The starting design is a nanobody directed against a bacterial RNA methyltransferase. It sits across a surface of strands and loops, which it meets with all three of its complementarity-determining regions (CDRs) and part of its framework. Every structure and outcome here is a computational estimate, and none has been measured in the laboratory.

Target sequence: MICPADNARAILSGEAQGTEATGQGIMYDPGLAARLDDIMSGMLEMEVTRMFGGYGFLMNGHMCLGVWDDRLVIRIGTDGWDAICDQPHVGPMDFTGKVMKGWAMIHPDGLSEDEDLRRYVDMAIMFCATLPPKPGR

Starting nanobody: QVQLQESGGGLVQAGGSLRLSCAASGFTFDNNEAGWYRQAPGKEREFVAWIMNDGDTDQADSVKGRFTISRDNAKNTVYLQMNSLKPEDTAVYYCARLGQRGYKPRPYWGQGTQVTVSS

In silico complex, binder last:
């Protein structure tokens, strides 16, 4: 599998300006978050939290998936990344200016169908199920 | 308004250590993720380290094994422990947090603290 180069443009290269409160309120697409809530309903291993500056789920203490801006963010491991990295609407998780290995960011155009959303979510759940519990979590 | 204040910079000999701090004030953050960046004269600001909400960290390859990011959530403060400093680490160091305008994530930067490593 040949994947795109790991060079990315970081959104953290810009500057924030304004008088609005930060770290409070909605930092993510609430529609996509609601779709994730529906999928995760009744899953005891999942804990809702704020992460990636957005809305997310810890699975047994590990960051698993979430909404960042209007994108789905999933932790799928290196093998999972290699499997989907050349698909339309799939890109690297790179908001820091460094590509995070084993993570993917899915553009909303790739999430129109619930079947596609479920497929990406299931990849993240399958990967995070392999991780040992976090200490002190 | 969110304010980020870096401290702990200074002049140090090569091989030495420094610990940078970044205290956040203003509004209560729901997100404890933060990072460190640096900018040497004539160069673009570059990634140094990031700490995620679950405690996992990432570092630039050039500082791996030498720099450690950590945080104290009770003090709303992020740290960068810099060991085995080299002259090429000389830069202004900035902490960064994620905030937003509307629902879009946007960076917030501190004013920076100068680190100068002499040979």

Residues are numbered sequentially along each chain, rather than by an antibody convention. The binder's Tyr37, Phe47, Trp50, Leu98, Pro107 and Trp109 together cover a largely nonpolar patch formed by the target's Leu12, Phe52, Phe95 and Thr96. In CDR2, Asp54, Asp56 and Asp58 form salt bridges with a basic set of target residues, Arg75, Lys98 and Lys134. CDR3 also reaches the target's loop around Met27 and the region around Trp68.

## Design 1: positions 58 and 108

The substitutions are aspartate 58 to glycine and tyrosine 108 to asparagine. In CDR2, Asp58 forms a salt bridge with target Lys98, while Tyr108 in CDR3 grazes target Glu20 and Thr22.

The design ranks far lower than the start, which remains the working design. It cannot be placed reliably on the target. Loss of the salt bridge and a more flexible CDR2 are plausible causes, though the two substitutions cannot be judged separately.

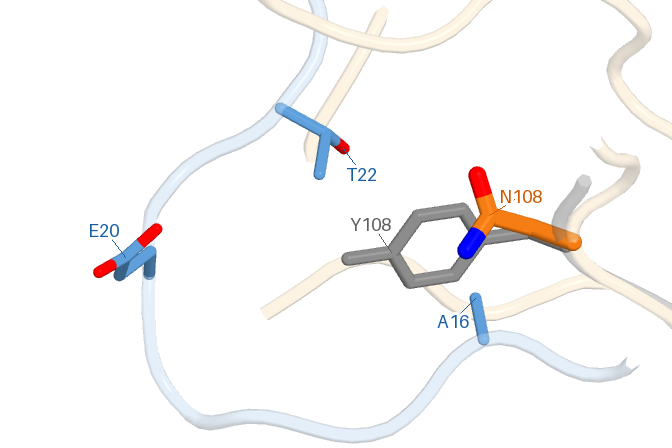
Tyrosine 108 (gray) to asparagine (orange), overlaid on the working design's pose, with target Ala16, Glu20 and Thr22 in blue. Only one of the repeated predictions is pictured each time, with dashes for its possible hydrogen bonds; the description keeps to bonds found in a majority of the models.

## Design 2: position 59

This design changes glutamine 59 to tyrosine in CDR2. Gln59 hydrogen-bonds to target Lys98 through its backbone.

Predicted affinity is essentially unchanged, and the substitution is not kept. Tyr59 only brushes Lys98, while binder Asn53 gains a hydrogen bond to target Thr49. The side chain at position 59 appears to contribute little.

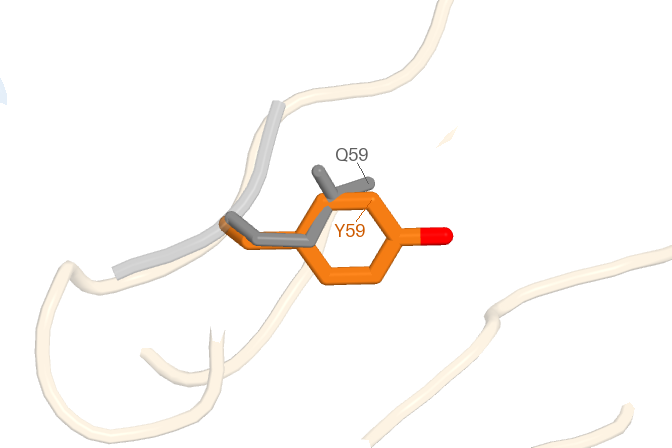
Glutamine 59 to tyrosine, with no target residue near enough to show.

## Design 3: positions 50 and 107

Tryptophan 50 to proline is paired with proline 107 to asparagine. Trp50 in CDR2 rests against target Leu12, Phe95 and Thr96, and Pro107 in CDR3 also meets Leu12.

Predicted affinity falls sharply, so neither is retained. No dependable binding arrangement emerges. Both substitutions remove nonpolar surface, and a proline may also distort the strand that carries position 50, so either could be responsible.

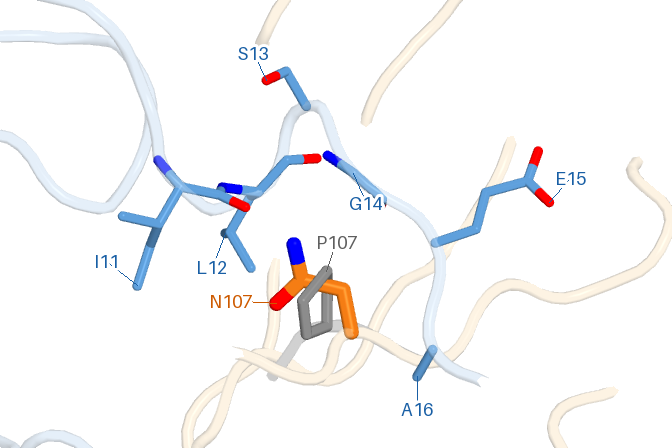
Proline 107 to asparagine, overlaid on the working design's pose beside target Ile11 through Ala16.

## Design 4: position 31

In CDR1, the substitution is asparagine 31 to tyrosine. Asn31 makes only glancing contact with target Arg50, Phe52 and Gly53.

The design ranks level with the working design, which stays in place. Tyr31 lies against target Met27, Arg50 and Gly53. The binder's Asn53 gains a hydrogen bond to target Thr49, and its Lys64 no longer sits near the like charge of target Lys98. These changes look favorable, so the contacts do not explain the tie.

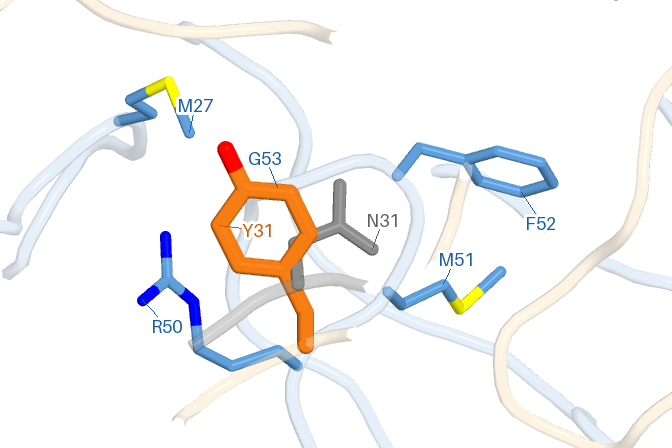
Asparagine 31 to tyrosine, with target Met27 and Arg50 through Gly53.

## Design 5: position 50

Tryptophan 50 to glutamate is made alone, replacing the ring that contacts target Leu12, Phe95 and Thr96.

The substitution is predicted to weaken binding greatly, and Trp50 stays. The model finds no convincing pose. Burying a carboxylate costs it its surrounding water, and this patch offers no positive charge in return, which suggests that position 50 needs a hydrophobic side chain.

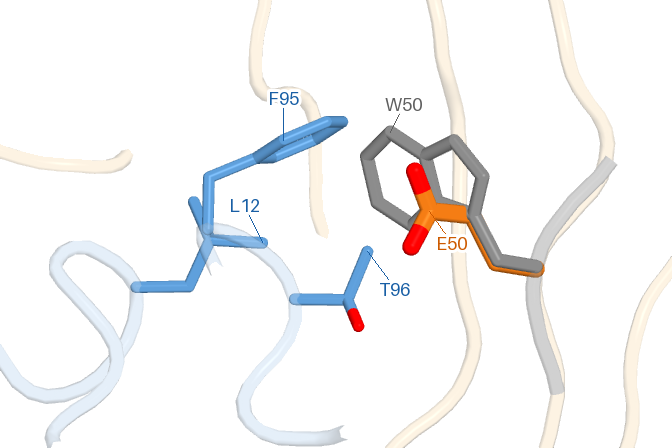
Tryptophan 50 to glutamate, overlaid on the working design's pose with target Leu12, Phe95 and Thr96.

## Design 6: positions 56 and 108

Aspartate 56 to threonine comes with tyrosine 108 to phenylalanine. Asp56 in CDR2 forms salt bridges with target Arg75 and Lys134, whereas Tyr108 lies at the fringe, by target Glu20 and Thr22.

The pair comes out far behind in the prediction and is dropped. Its placement is too uncertain to give contacts. The lost charge at position 56 seems a likelier cause than a missing peripheral hydroxyl, although neither is tested alone.

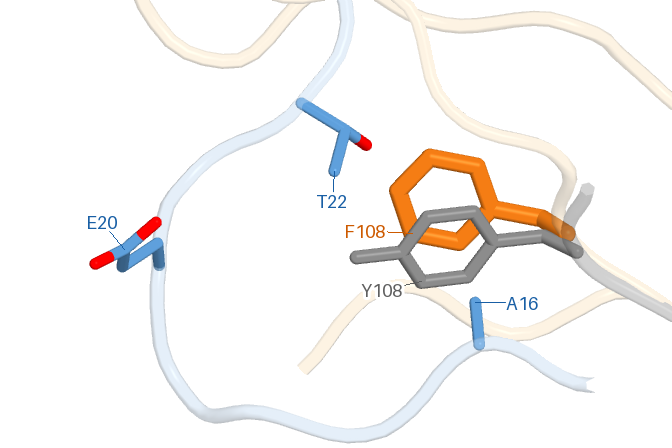
Tyrosine 108 to phenylalanine, overlaid on the working design's pose near target Ala16, Glu20 and Thr22.

## Design 7: positions 54 and 107

The substitutions are aspartate 54 to leucine and proline 107 to valine. Asp54 hydrogen-bonds to the backbone of target Met63 and holds target Lys134 by both a salt bridge and a backbone hydrogen bond. Pro107 touches target Leu12.

This design ranks much lower and is set aside, with no trustworthy pose. Leucine resembles aspartate in shape but cannot supply its charge or side-chain hydrogen bonds. That may explain the fall, though Val107 could contribute.

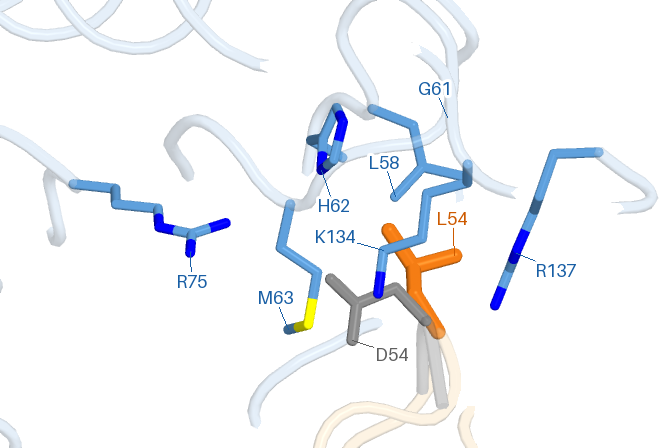
Aspartate 54 to leucine, overlaid on the working design's pose among target residues including Met63, Arg75 and Lys134.

## Design 8: position 53

This design changes asparagine 53 to aspartate in CDR2. Asn53 hydrogen-bonds to the backbone of target Arg50.

Predicted affinity falls steeply, and Asn53 is retained. The complex can no longer be modelled with confidence. An amide can donate a hydrogen bond to a backbone carbonyl, whereas a carboxylate of nearly the same shape cannot, so this site probably needs a well-placed donor.

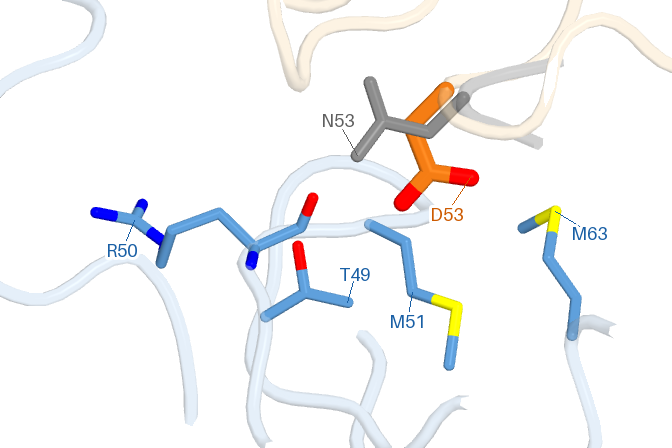
Asparagine 53 to aspartate, overlaid on the working design's pose with target Thr49, Arg50, Met51 and Met63.

## Design 9: positions 27 and 104

Phenylalanine 27 to isoleucine in CDR1 accompanies lysine 104 to tyrosine in CDR3. Phe27 skims target Thr22, and Lys104 lies against target Asp69.

Together they are predicted to weaken binding severely, and neither is kept. No clear pose results. Phe27 may support the shape of CDR1, and Lys104 may benefit from the acid beside it, but such modest contacts do not settle the cause.

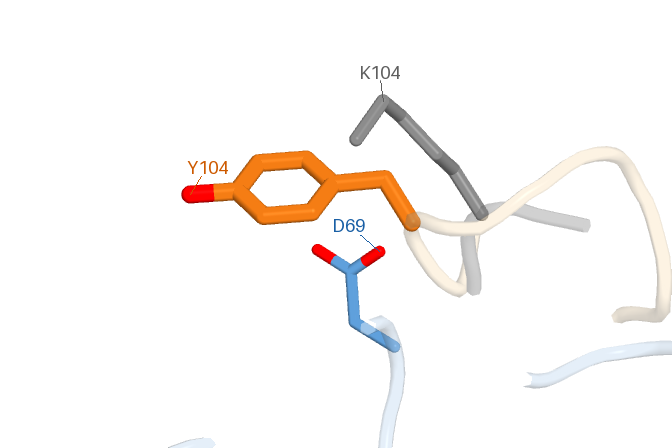
Lysine 104 to tyrosine, overlaid on the working design's pose beside target Asp69.

## Design 10: position 103

The substitution is tyrosine 103 to arginine in CDR3. Tyr103 lies along target Ile26, Tyr28 and Asp29, sharing a backbone hydrogen bond with Tyr28.

Predicted affinity holds about steady, and the working design is unchanged. Arg103 has only faint contact with target Gly23 and Met27, and binder Lys64 is no longer close to target Lys98. The tyrosine's contacts appear dispensable, although reduced repulsion might offset part of their loss.

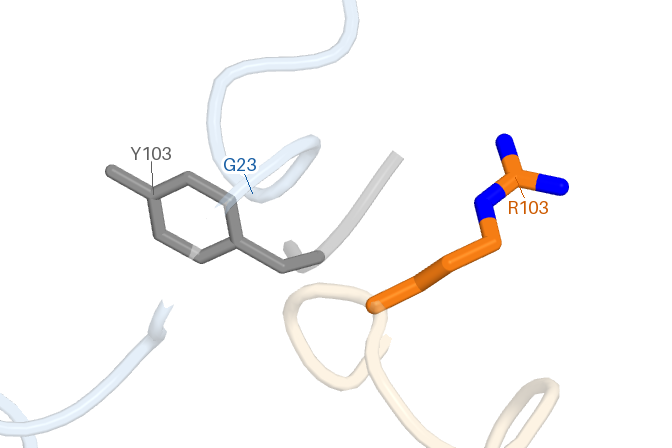
Tyrosine 103 to arginine near target Gly23, with the earlier binder overlaid on the new pose.

## Design 11: position 53

Here the change is asparagine 53 to tyrosine, replacing the amide that bonds to the backbone of target Arg50.

The design ranks far lower and is not carried forward. Its position on the target is uncertain. Tyrosine can donate a hydrogen bond, but only from the end of a bulky ring. Taken with design 8, this suggests a need for a donor that is also compact.

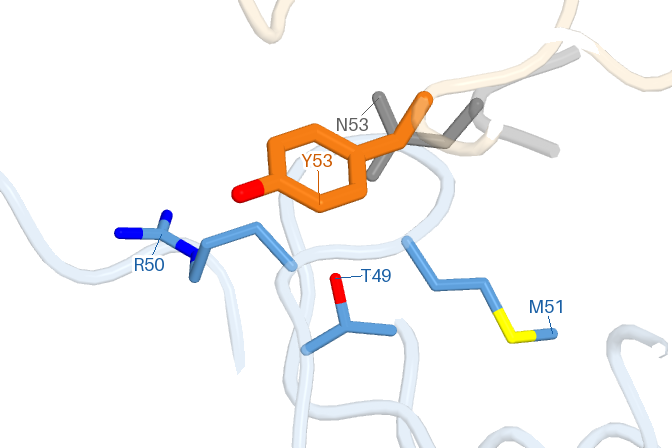
Asparagine 53 to tyrosine, with target Thr49, Arg50 and Met51.

## Design 12: positions 59 and 100

Glutamine 59 to tyrosine returns alongside glutamine 100 to glutamate. The backbone of Gln59 bonds to target Lys98, while Gln100 in CDR3 bonds to the backbone of target Gln24 and touches Met27.

The design comes out even in the prediction, and neither substitution is adopted. Tyr59 again scarcely reaches Lys98. Glu100 bonds to the backbone of target Gly25 and lies along Gly25 through Met27, and binder Tyr108 gains a bond to the backbone of target Ala21. This loop seems to accept alternative contacts of similar worth.

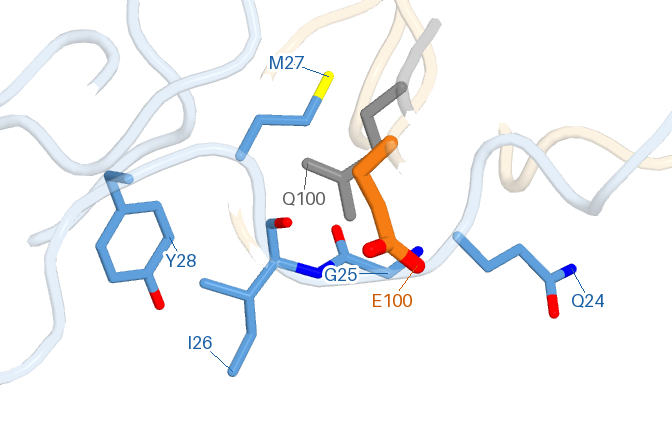
Glutamine 100 to glutamate, beside target Gln24 through Tyr28.

## Design 13: positions 98 and 106

Both substitutions lie in CDR3: leucine 98 to phenylalanine and arginine 106 to glutamate. Leu98 contacts target Leu12, Phe52 and Phe95, while Arg106 has no consistent partner on the target.

Predicted affinity rises, and this becomes the working design. The pose shifts, setting Phe98 against target Phe52, Gly53 and Phe95, with Glu106 just reaching target Met27. Binder Trp50 trades target Leu12 and Phe95 for Phe52, Asn53 gains a hydrogen bond to target Thr49, and Gln100 leaves target Met27. An aromatic ring plausibly fits the target's phenylalanines better, but the charge reversal at position 106 may share the credit.

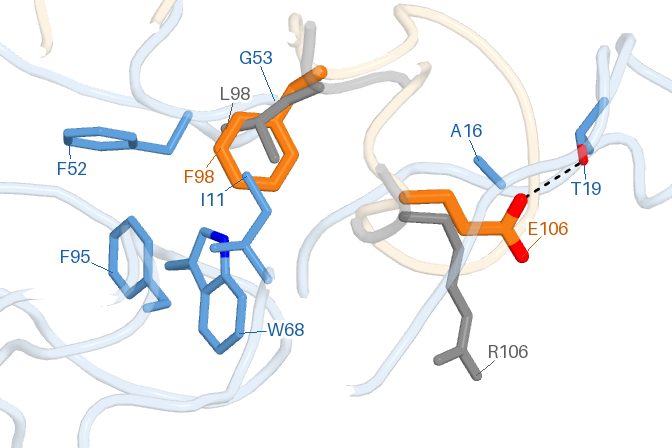
Leucine 98 to phenylalanine and arginine 106 to glutamate, with target residues including Ala16, Phe52, Trp68 and Phe95.

## Design 14: position 103

Tyrosine 103 to valine is made in the new working design, where Tyr103 rests on target Gly25.

The two designs rank about equally, so tyrosine stays. Val103 makes slight contact with target Gly25 and Met27. As with arginine in design 10, the result suggests that little depends on this side chain.

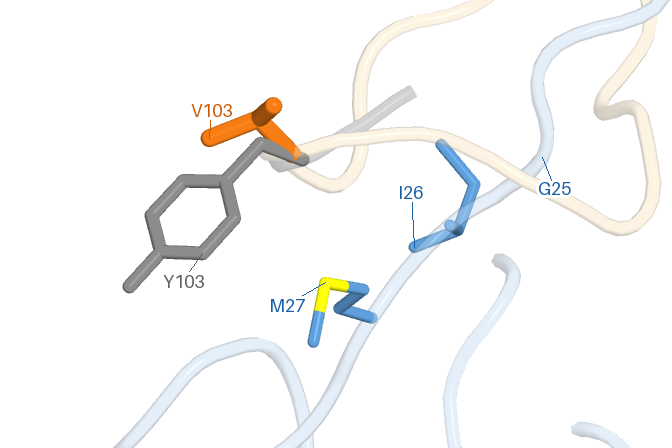
Tyrosine 103 to valine, with target Gly25, Ile26 and Met27.

## Design 15: position 98

This design changes phenylalanine 98 to methionine. The binder's Phe98 sits against target Phe52, Gly53 and Phe95.

It comes out behind in the prediction, and Phe98 is kept. In a shifted pose, Met98 contacts target Leu12 instead, and binder Glu33 loses its contact with target Met51. Because Glu106 is present in both designs, the comparison isolates position 98. A flat, rigid ring apparently suits this aromatic site better than a flexible nonpolar chain.

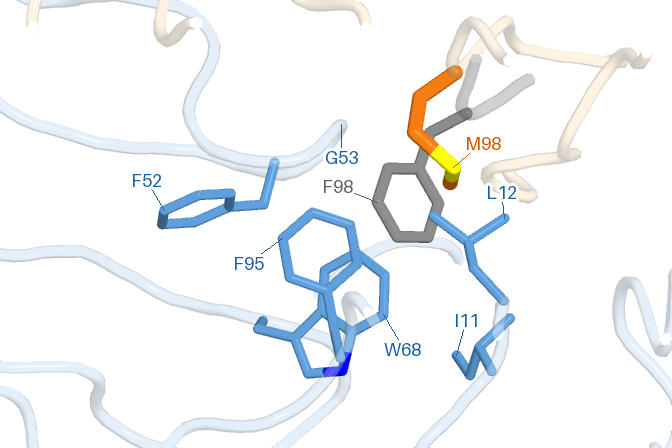
Phenylalanine 98 to methionine, with target residues including Leu12, Phe52, Gly53 and Phe95.

## Design 16: position 50

The substitution is tryptophan 50 to leucine. In the working design, Trp50 touches target Ile11, Phe52 and Thr96.

The change is predicted to strengthen binding and joins the working design. Leu50 nestles against target Phe52 and Met100. Binder Asn53 now meets target Met63 and the backbone of Gln59 bonds to target Lys98, although Phe47 loses contact with target Thr96. Leucine stays nonpolar, unlike glutamate, and keeps an ordinary backbone, unlike proline. Being smaller than tryptophan, it may let CDR2 settle closer.

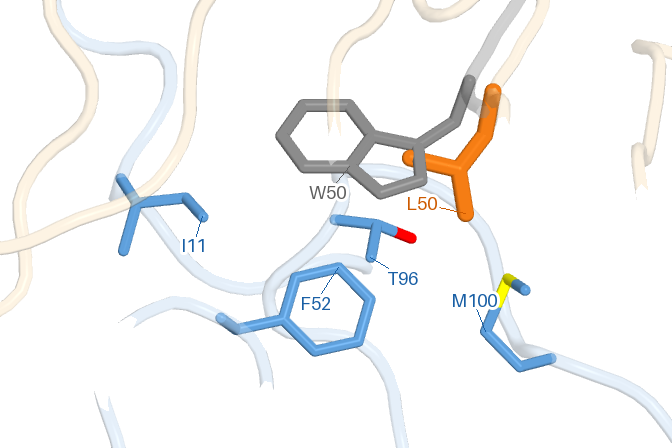
Tryptophan 50 to leucine, with target Ile11, Phe52, Thr96 and Met100.

## Design 17: positions 99 and 105

Glycine 99 to lysine is combined with proline 105 to threonine in CDR3. Gly99 is in marginal contact with target Met27, Phe52 and Gly53, and Pro105 leans on target Met27 and Trp68.

Predicted affinity falls, and both are discarded. The pose shifts, leaving Lys99 without a stable partner and Thr105 only grazing target Phe52 and Trp68, while binder Phe47 picks up target Gly97. Glycine and proline both influence backbone shape, so either substitution may reshape the loop.

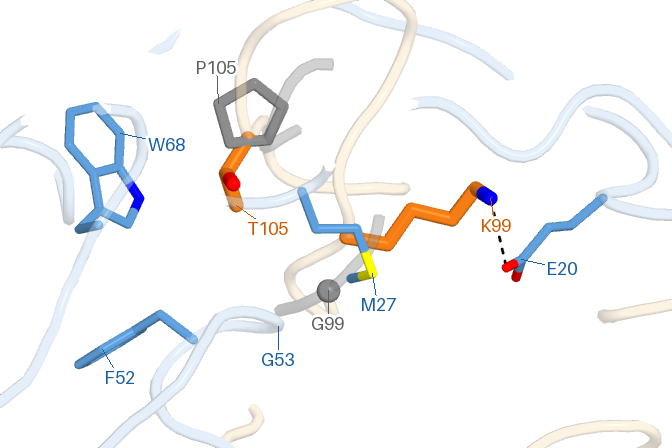
Glycine 99 to lysine and proline 105 to threonine, with target Glu20, Met27, Phe52, Gly53 and Trp68.

## Design 18: positions 56 and 99

Aspartate 56 to lysine is paired with glycine 99 to leucine. Asp56 bridges to target Arg75 and Lys134, and Gly99 lightly touches target Met27, Phe52 and Gly53.

The design ranks far lower, leaving the working design as it is. No reliable pose is found. Lys56 would presumably be repelled by its basic neighbors, and Leu99 may crowd CDR3, but their effects cannot be separated.

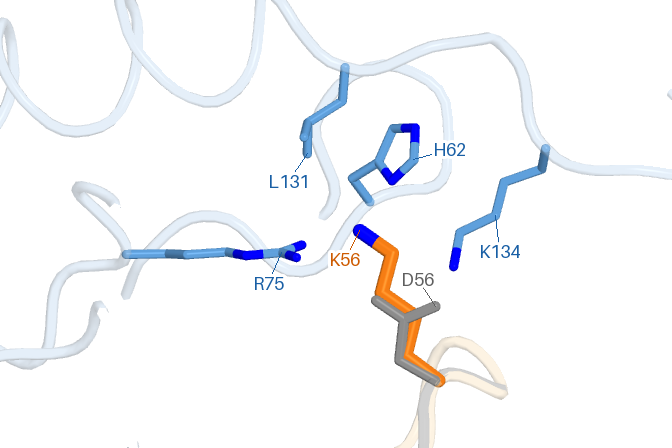
Aspartate 56 to lysine, overlaid on the working design's pose with target His62, Arg75, Leu131 and Lys134.

## What the predictions favor

Design 16 is the best of the series and ranks far higher than the start, with moderate confidence in its predicted interface. It carries tryptophan 50 to leucine, leucine 98 to phenylalanine and arginine 106 to glutamate.

Final nanobody: QVQLQESGGGLVQAGGSLRLSCAASGFTFDNNEAGWYRQAPGKEREFVALIMNDGDTDQADSVKGRFTISRDNAKNTVYLQMNSLKPEDTAVYYCARFGQRGYKPEPYWGQGTQVTVSS

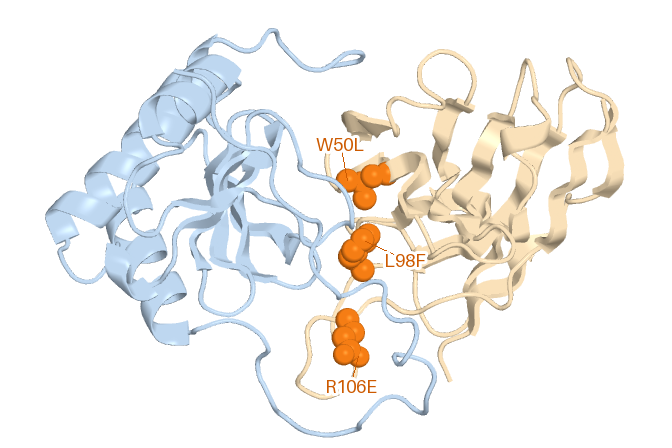
The final complex, with the target pale blue, the binder pale orange and the substituted side chains Leu50, Phe98 and Glu106 as orange spheres.

The predictions favor a well-fitted nonpolar center around target Phe52, with an aromatic ring at binder position 98 and, given that ring, a medium-sized hydrophobic residue at position 50. The binder's Glu33, Tyr37, Phe47, Met52 and Trp109 add contacts but are never varied. Its Glu106 touches target Ala16 in the final model, though its separate value is unknown.

In CDR2, the clearest polar preference is for asparagine at position 53, a compact donor facing target Thr49 and Arg50. Aspartates at positions 54, 56 and 58 complement target Arg75, Lys98 and Lys134. Every design that removes one ranks far lower, although each also carries a second substitution. By contrast, binder positions 31, 59, 100 and 103 accept the replacements tried with no predicted gain.

The predictions argue against a negative charge at position 50 and against acid or bulk at position 53. Less directly, the paired substitutions caution against proline at position 50 and against disturbing residues that may shape the loops, such as Gly99 and Pro105. The favored binder keeps its acidic CDR2 and Asn53 intact while matching the size and shape of its nonpolar side chains to the surface around target Phe52.